# An antibody interface with a DUF7660 protein

The target was a DUF7660 domain-containing protein from Actinomycetota: MNMIESARRVTDRESLVEFVREMRDDLNSGDGSWENPTLERFLDALAAWCSESSAAEVVAPSWTLVAEMLGAASLYE

The starting binder was an antibody Fv: VH: EVQLVESGGGLVQPGGSLRLSCAASGFTFSDYAMSWVRQAPGKGLEWVSVISYSGYTNYADSVKGRFTISRHNSKNTLYLQMNSLRAEDTAVYYCARGPHRRMVWGQGTTVTVSS VL: DIVMTQSPSFLSASVGDRVTITCRASQGILSGFLAWYQQKPGKAPKLLIYAASKLQSGVPSRFSGSGSGTEFTLTISSLQPEDFATYYCQQFGSGRIITFGQGTKLEIK

The two are predicted to dock like this:
């Protein structure tokens, strides 16, 4: 799964739900693509990404931005 | 202070083998992915191999089947076993803490493959 | 795999000049995965910019980074003698692979 390309295709609530399910399936494949496959590592990465990403001084993030945060959290160190 | 110190470089004939070591200090070694990156004389940086915090490995196509990355977490040490060495493997080999948004680099160890 | 292409590969400039180096990715990347490194002869690379635009601690403020998607820039606002070096962009957001640009050598005019 190309995590970032898949995240960028998310535009609404339904596509976000599908993307998150694809993320779970990708994690469960056990192919070692995730840098942050444990809850602790994933949550640490999500916090770091949101803190360090320069993109968002937005009042309400878009569906795409949420998907990008989740996708990046699987990979960001 | 994070420090990475490479050793084991030297002169070797084509077809020979070398084992590089990298001693790490100043951070929790077992929490980080570690990489080898090389630089041929006068050339750019080329990623060689990675080992994740959990032991997953990957290699550049140019070294697959010849090089093996490994780690010993209780010794804070990263290794690169290099077999079937070729002239084009001649480079400075850097130990690096990464992939990471802020990679940390060692000073490098020189490998020369020459008849 | 993502290919990172820098331009120019070679740049001659004078002390005090404003210098811009560009890095293009073969596919879109998130800016958090993009970094810039400086390397002087005989030395290991040194981190300048991480997450495309974040200045690393201890790096002079004349260095700045920007960009998103497929195009990223490193700018030196007023070139100093110690800035003559080779500069690399780097990304890491795919398959535990680190990819470097080919480098930009910055020399004194």
């Amino acid at each position: 799964m190309n995590m970032i390309e898949s995240a960028r295709r998310v535009t609404d609530r339904e596509s976000l739900v599908e993307f998150v399910r694809e993320m779970r399936d990708d994690l469960n494949s056990g192919d070692g693509s995730w840098e942050n496959p444990t809850l602790e590592r994933f949550l640490d990465a999500l916090a770091a990404w949101c803190s360090e990403s320069s993109a968002a001084e937005v009042v309400a993030p878009s569906w795409t931005l949420v998907a990008e945060m989740l996708g990046a959290a699987s990979l960001y160190e | 202070e994070v420090q990475l110190v490479e050793s084991g470089g030297g002169l070797v004939q084509p077809g020979g083998s070398l084992r590089l070591s990298c001693a790490a200090s100043g951070f929790t070694f077992s929490d980080y992915a570690m990489s080898w990156v090389r630089q041929a004389p006068g050339k750019g940086l080329e990623w060689v191999s990675v080992i994740s915090y959990s032991g997953y490995t990957n290699y550049a196509d140019s070294v697959k089947g010849r090089f093996t990355i490994s780690r010993h977490n209780s010794k804070n040490t990263l290794y690169l076993q290099m077999n079937s060495l070729r002239a084009e493997d001649t480079a400075v080999y850097y130990c690096a803490r990464g992939p990471h948004r802020r990679m940390v680099w060692g000073q490098g160890t020189t490998v020369t493959v020459s008849s | 795999d993502i290919v990172m292409t820098q331009s120019p590969s070679f740049l001659s400039a004078s002390v005090g000049d404003r210098v811009t180096i560009t890095c293009r990715a073969s596919q879109g990347i998130l800016s958090g995965f993009l970094a810039w490194y400086q390397q002087k002869p005989g030395k290991a690379p040194k981190l300048l910019i991480y997450a495309a635009s974040k200045l690393q601690s201890g790096v002079p403020s004349r260095f700045s980074g920007s960009g998103s998607g497929t195009e990223f820039t490193l700018t030196i606002s007023s070139l100093q003698p110690e800035d003559f070096a080779t500069y690399y962009c780097q990304q890491f957001g795919s398959g535990r692979i680190i990819t470097f640009g080919q480098g930009t050598k910055l020399e004194i005019k």

Binder residues are marked HC (heavy chain) or LC (light chain), and unmarked residues belong to the target. Numbering runs sequentially along each chain and follows no antibody scheme.

At the site, LC Leu30 and LC Phe33 covered a largely hydrophobic patch that included target Ile4, Trp49, Ala72, Leu75 and Tyr76. The binder's CDR-H3 loop reached the acidic Glu52 and terminal Glu77, while CDR-H2 and CDR-L3 met the target loop around Glu35.

All structures were modeled, so every effect on binding is a prediction, not a measurement. Each variant was built from and compared with the working design, the best one up to that point.

## CDR-H3 and the target's C-terminus

The first variant changed HC tyrosine 56 to phenylalanine, HC arginine 101 to glutamate and LC glycine 93 to asparagine. The tyrosine had rested on Asp31 and Gly32, and the glycine had grazed Leu75. The arginine had formed a salt bridge with Glu52, lain against Tyr76 and hydrogen-bonded to the Glu77 backbone. Predicted affinity fell. HC Glu101 kept only Tyr76, HC Phe56 lost Gly32, and LC Asn93 just reached Asn2. Reversing a charge beside acidic residues was a likely cost.

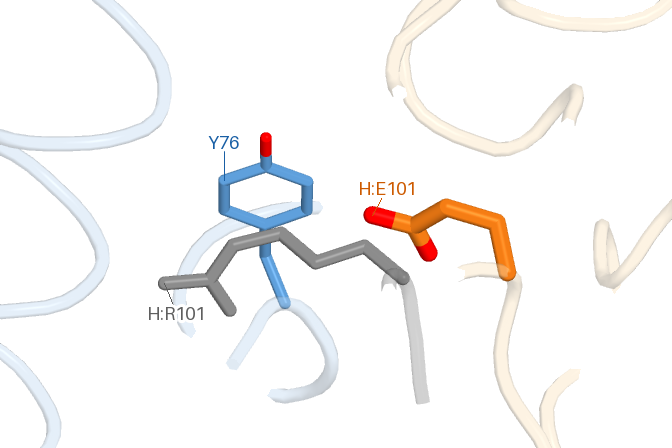
HC arginine 101 to glutamate near Tyr76, with the old binder laid onto the new pose, the old side chain gray, the new one orange and the target blue. Dashes in these pictures mark polar contacts in a single prediction; only those that persist from model to model count as bonds in the text.

Next came HC proline 99 to asparagine, HC arginine 101 to leucine and LC lysine 54 to tyrosine. The proline had brushed Glu35 and Glu77, and both basic residues had contacted Glu52. This variant ranked lower. HC Asn99 gained a backbone hydrogen bond to Glu77 and LC Tyr54 stayed against Glu52, but HC Leu101 touched only Tyr76. This acidic surface probably preferred positive partners.

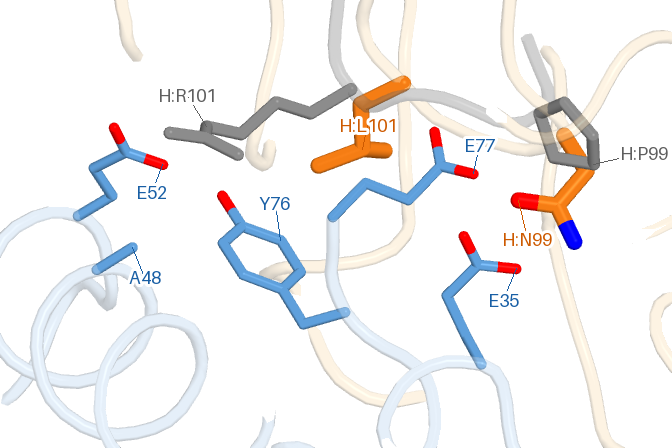
HC arginine 101 to leucine and HC proline 99 to asparagine, with Glu52, Tyr76 and Glu77.

## The aromatic contacts of CDR-H2 and CDR-L1

Another variant combined HC tyrosine 53 to serine, LC leucine 30 to isoleucine and LC phenylalanine 92 to tyrosine. HC Tyr53 had covered Pro37 and Arg41; LC Leu30 had sat among Ile4, Trp49 and Glu68; LC Phe92 had met Tyr76. It scored far below the working design. The binder could not be placed reliably, so contacts offered no explanation.

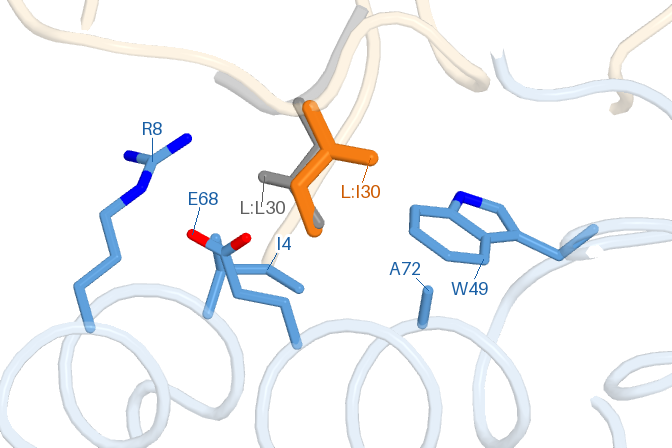
LC leucine 30 to isoleucine, with Ile4, Trp49 and Glu68.

LC leucine 30 to isoleucine recurred with HC tyrosine 53 to asparagine and, at the edge of Leu75, LC glycine 93 to serine. Predicted affinity fell sharply, again without a dependable structure. Either the lost ring or isoleucine's branching near the backbone might have disturbed packing, but the swaps were never separated.

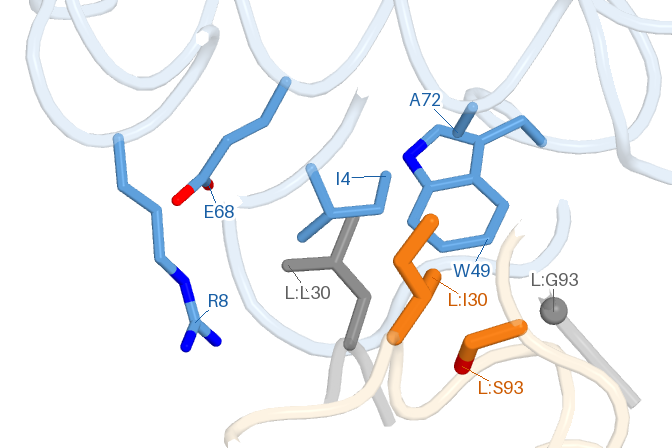
LC leucine 30 to isoleucine and LC glycine 93 to serine, laid onto the earlier pose, with Ile4, Trp49 and Glu68.

HC arginine 102 to histidine accompanied LC phenylalanine 33 to methionine and LC tyrosine 50 to asparagine. The arginine had lacked a steady contact, the tyrosine had grazed Glu52, and the phenylalanine had nestled among Trp49, Ala72, Leu75 and Tyr76. The combination was expected to hurt. Although LC Ala51 gained contact with Glu52, LC Met33 lost Trp49, suggesting that a flexible chain filled the patch less well than a flat ring.

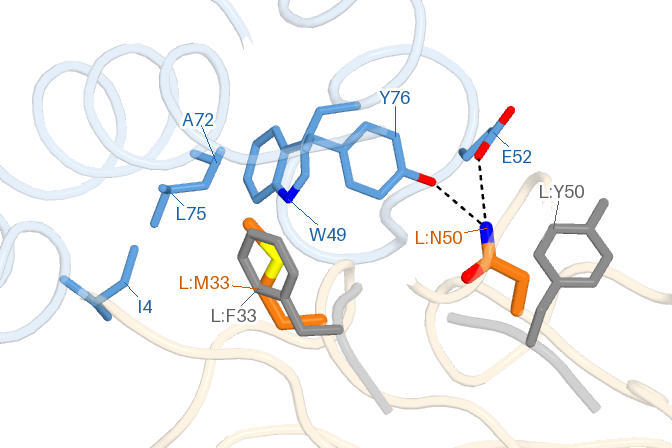
LC phenylalanine 33 to methionine and LC tyrosine 50 to asparagine, with Trp49, Glu52 and Tyr76.

The following swaps were HC tyrosine 53 to valine, LC glycine 28 to arginine and LC phenylalanine 33 to tryptophan. The glycine had skimmed Arg8, while the rings had covered Pro37 and the Trp49 patch, respectively. The variant ranked far lower, and its placement was uncertain. Tryptophan may have been too bulky, although the loss of HC Tyr53 was equally suspect.

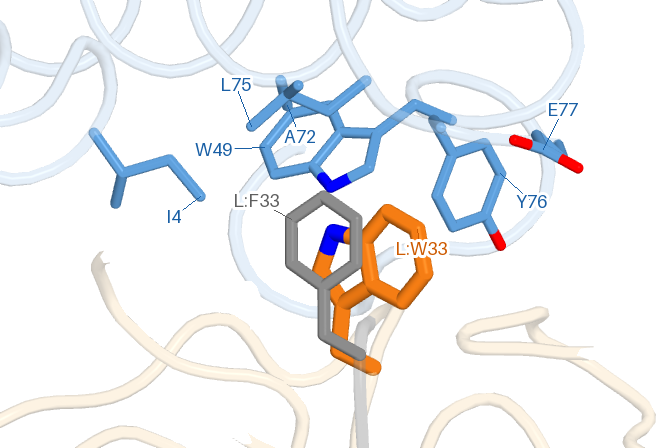
LC phenylalanine 33 to tryptophan, with Trp49, Ala72, Leu75 and Tyr76.

HC tyrosine 53 to serine then joined LC serine 31 to proline and LC arginine 96 to leucine. LC Ser31 had no steady partner, whereas LC Arg96 had paired with Glu35 and bonded to the backbones of Gly32 and Trp34. Predicted affinity fell steeply. No reliable complex emerged, though stripping contacts from the Glu35 loop was a plausible cause.

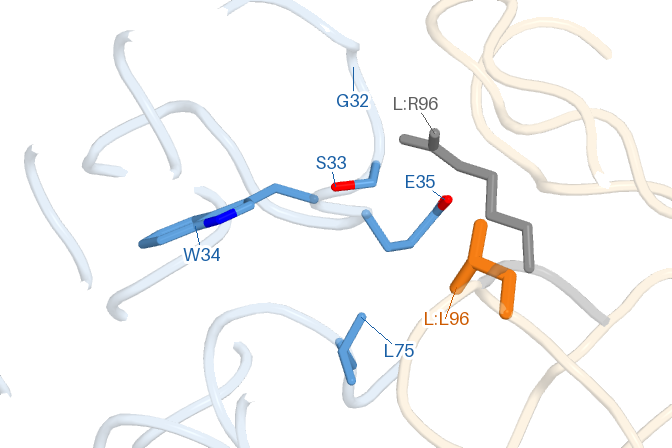
LC arginine 96 to leucine, with Gly32, Trp34 and Glu35.

A further variant carried HC proline 99 to arginine, LC glycine 32 to phenylalanine and LC phenylalanine 33 to histidine. The proline had lain near Glu35 and Glu77, and the glycine had brushed Trp49 and Tyr76 beside LC Phe33. It scored far below the working design and gave no trustworthy structure. Crowding and added polarity at the hydrophobic patch were both possible reasons.

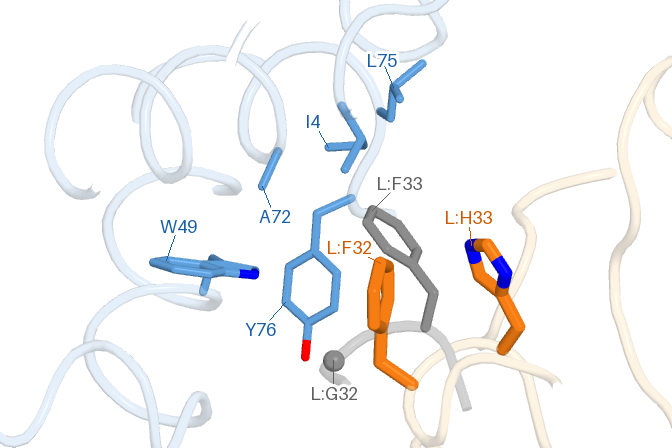
LC phenylalanine 33 to histidine and LC glycine 32 to phenylalanine, with Trp49, Leu75 and Tyr76.

HC aspartate 31 to asparagine was tried with LC phenylalanine 33 to lysine and LC tyrosine 50 to lysine. The aspartate's backbone had bonded to Arg41, while the rings had faced the hydrophobic patch and Glu52. These swaps were expected to hurt greatly. The binder's position was unresolved, but burying LC Lys33 would probably have been costly. The starting sequence remained the working design.

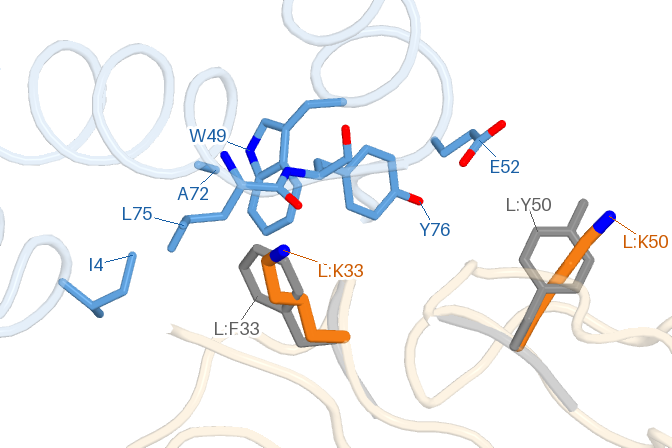
LC phenylalanine 33 to lysine and LC tyrosine 50 to lysine, laid onto the earlier pose, with Trp49, Glu52 and Leu75.

## The polar rim

The next variant changed HC histidine 100 to serine, HC methionine 103 to alanine and LC arginine 96 to asparagine. The histidine had leaned on Glu77, the methionine had no steady contact, and the arginine had held the Glu35 loop. It ranked higher and became the working design. HC Ser100 hydrogen-bonded to the Glu77 backbone, and LC Asn96 to Glu35 and the Ser33 backbone. HC Ser52 and HC Tyr53 gained bonds to Gly32 and Glu35, respectively. Smaller side chains may have let the loops settle together, offsetting the lost salt bridge.

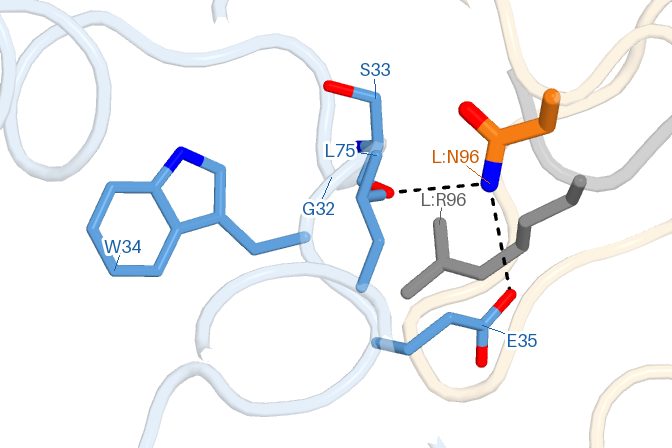
LC arginine 96 to asparagine, with Gly32, Ser33, Trp34 and Glu35.

Onto this background went HC proline 99 to leucine, LC serine 31 to aspartate and LC lysine 54 to arginine. The proline had grazed Glu77, the serine had grazed Ser54, and the lysine had rested on Glu52. Predicted affinity rose, and all three swaps were kept. LC Asp31 hydrogen-bonded to Ser53 and the backbones of Ser54 and Ala55. LC Arg54 bonded to the backbones of Ser51 and Glu52 and formed a salt bridge with Glu57. This polar network seemed the likeliest reason, since HC Leu99 still made little contact.

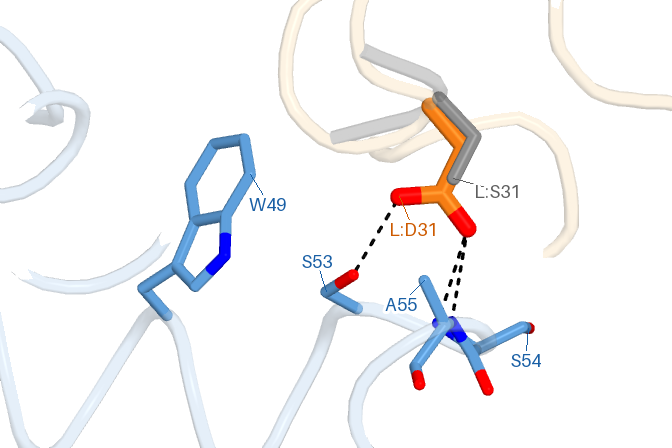
LC serine 31 to aspartate, with Ser53, Ser54 and Ala55.

LC aspartate 31 to leucine and LC arginine 54 to threonine altered that network, alongside LC phenylalanine 92 to leucine, where the ring now lay on Leu75. The variant scored below the working design. LC Leu31 merely touched Ala55, LC Thr54 kept only a bond to the Glu52 backbone, and LC Leu92 skimmed Ile4 and Leu75. The missing polar bonds probably mattered, though LC Leu30 and LC Phe33 also lost Trp49.

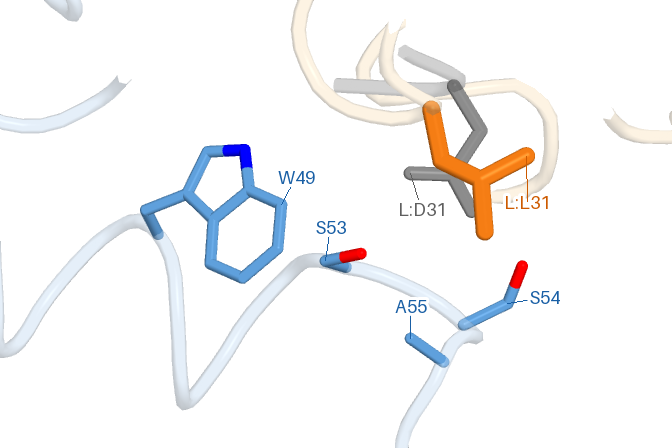
LC aspartate 31 to leucine, with Trp49, Ser53, Ser54 and Ala55.

Then came HC tyrosine 56 to proline, HC serine 100 to threonine and LC alanine 51 to methionine. The tyrosine had spanned Asp31 to Ser33, the serine had bonded to Glu77, and the alanine had touched Glu52. Predicted affinity fell a long way. HC Thr100 kept its bond and LC Met51 spread across Trp49, Glu52, Ser53 and Tyr76, but HC Pro56 retained only Gly32, and LC Asp31 lost its bond to Ser53. The extra packing apparently could not repay these losses.

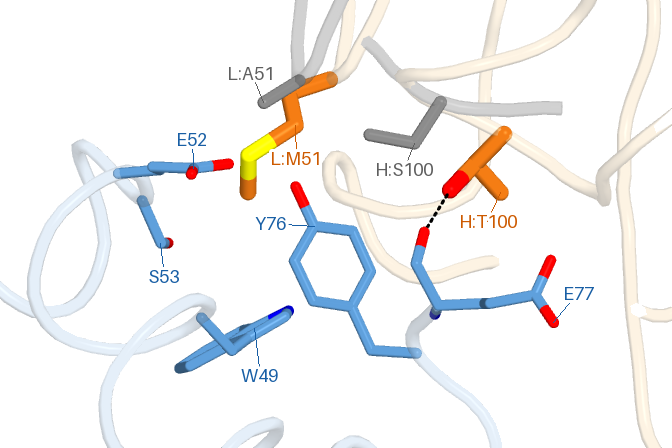
LC alanine 51 to methionine and HC serine 100 to threonine, with Trp49, Glu52, Tyr76 and Glu77.

LC tyrosine 50 to histidine, a framework swap, was paired with LC phenylalanine 92 to leucine. The old rings had rested on Glu52 and Leu75, respectively. The pair was expected to help and was carried forward. LC His50 hydrogen-bonded to Glu52, LC Leu92 kept Leu75, and HC Leu99 and HC Arg101 gained bonds to Glu77. A well-placed donor may have suited Glu52 better than packing did, although neither swap was tested alone.

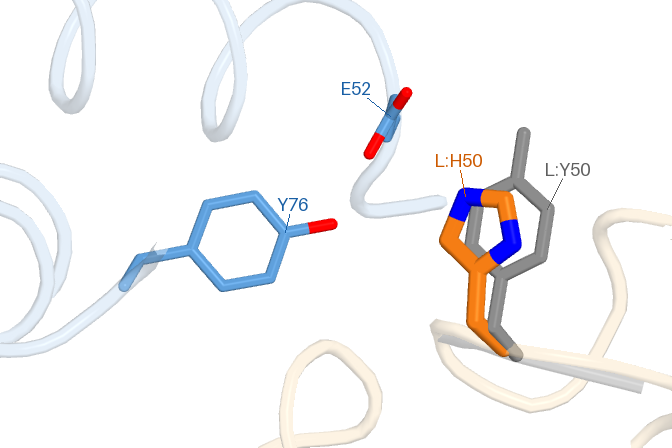
LC tyrosine 50 to histidine, with Glu52 and Tyr76.

## The heavy chain around Glu35 and Arg41

HC serine 52 to glutamate came with LC aspartate 31 to leucine. The serine had bonded to the Gly32 backbone, and the aspartate to the stretch from Ser53 to Ala55. This variant ranked far lower. HC Glu52 sat close to the like-charged target Glu35, which lost its bonds to the backbones of HC Ala33 and HC Tyr53. LC Leu31 found no steady partner. Repulsion and lost hydrogen bonds probably both contributed.

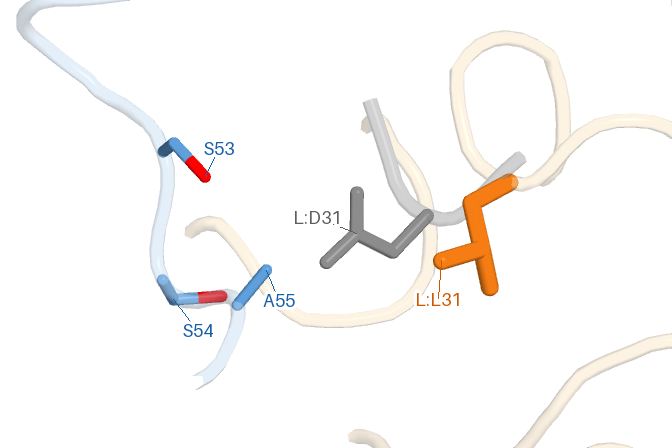
LC aspartate 31 to leucine, with Ser53, Ser54 and Ala55.

Another set comprised HC tyrosine 53 to glutamate, LC isoleucine 29 to valine and LC serine 94 to phenylalanine. The tyrosine had covered Glu35, Pro37 and Arg41, the isoleucine had brushed Arg8, and the serine had touched Asn2. Predicted affinity fell sharply. HC Glu53 formed a salt bridge with Arg41 but gave up the ring's packing and placed negative charge near Glu35, probably a poor exchange. LC Val29 still brushed Arg8, and LC Phe94 added contact with Met1.

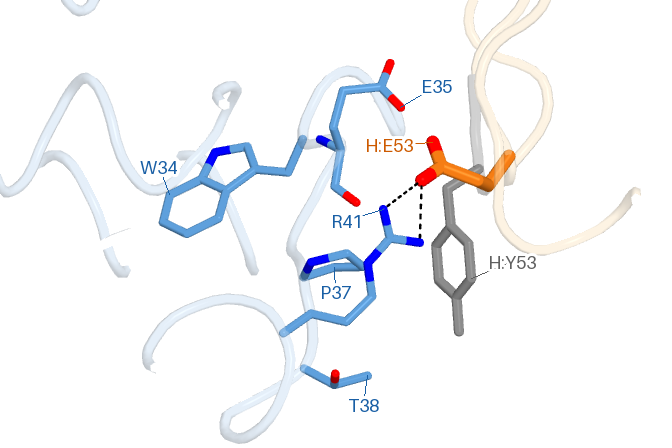
HC tyrosine 53 to glutamate, with Glu35, Pro37 and Arg41.

HC aspartate 31 to proline was combined with HC tyrosine 32 to arginine and LC glycine 93 to lysine. The aspartate's backbone had bonded to Arg41, the tyrosine had grazed Glu35 and Glu77, and the glycine had bordered Leu75. The result scored far below the working design. HC Pro31 preserved the bond and LC Lys93 stayed peripheral, but HC Arg32 approached Arg41, suggesting charge repulsion.

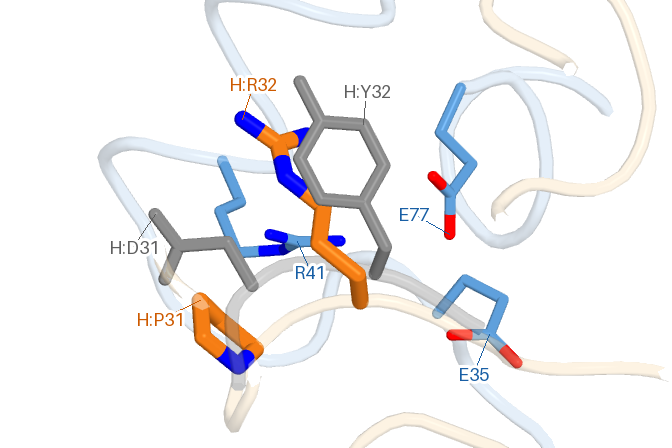
HC tyrosine 32 to arginine and HC aspartate 31 to proline, with Glu35, Arg41 and Glu77.

HC tyrosine 56 to asparagine was paired with LC glycine 32 to tyrosine. The old tyrosine had lain along Asp31, Gly32 and Ser33, and the glycine had just reached Trp49 and Tyr76. The swaps were expected to hurt badly, and the complex could not be modeled with confidence. Lost packing on the loop or crowding beside Trp49 could have been responsible.

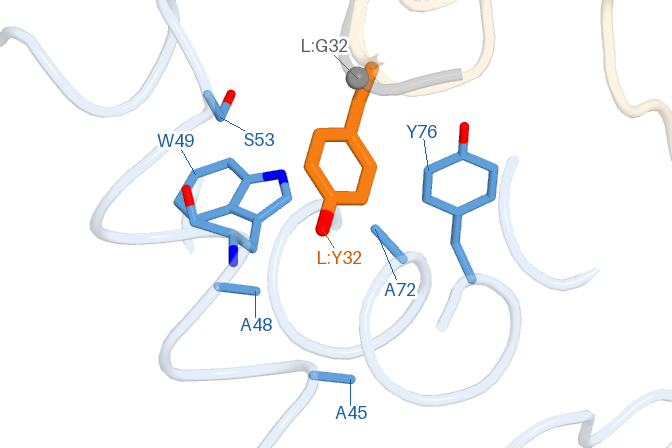
LC glycine 32 to tyrosine, with Ala48, Trp49 and Tyr76.

## The whole interface

The best design carried HC Leu99, HC Ser100 and HC Ala103, together with LC Asp31, LC His50, LC Arg54, LC Leu92 and LC Asn96. It ranked far higher than the start, and its interface was predicted with confidence.

Its sequence was: VH: EVQLVESGGGLVQPGGSLRLSCAASGFTFSDYAMSWVRQAPGKGLEWVSVISYSGYTNYADSVKGRFTISRHNSKNTLYLQMNSLRAEDTAVYYCARGLSRRAVWGQGTTVTVSS VL: DIVMTQSPSFLSASVGDRVTITCRASQGILDGFLAWYQQKPGKAPKLLIHAASRLQSGVPSRFSGSGSGTEFTLTISSLQPEDFATYYCQQLGSGNIITFGQGTKLEIK

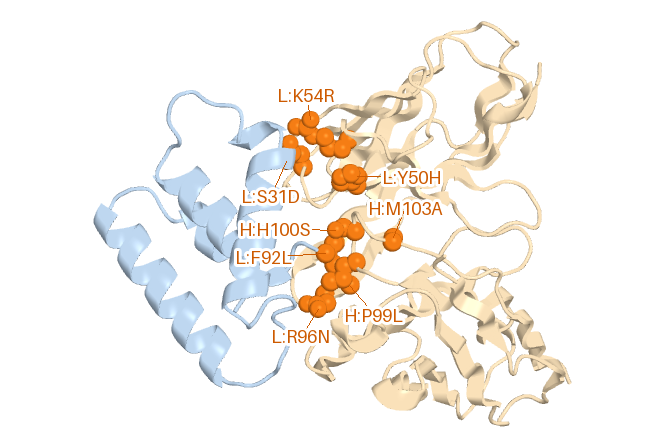
The final complex, with the target pale blue, the binder pale orange and side chains that differ from the start as orange spheres.

The predictions favored keeping LC Leu30 and LC Phe33 on the hydrophobic Trp49 patch, and the rings of HC Tyr53 and HC Tyr56 along the target from Asp31 to Arg41. Around these, they favored complementary polar groups: positive HC Arg101 and LC Arg54, with the donor LC His50, near Glu52 and Glu57, and the acceptor LC Asp31 beside Ser53. Compact hydrogen-bonding residues, HC Ser100 and LC Asn96, suited the backbones of Glu77 and Ser33.

The predictions disfavored replacing the aromatic anchors, enlarging LC Gly32, exchanging LC Asp31 or HC Arg101 for leucine, and placing like charges beside Glu35, Arg41 or Glu52. Because the swaps always came in groups, each preference remained an inference, firmest where several variants agreed.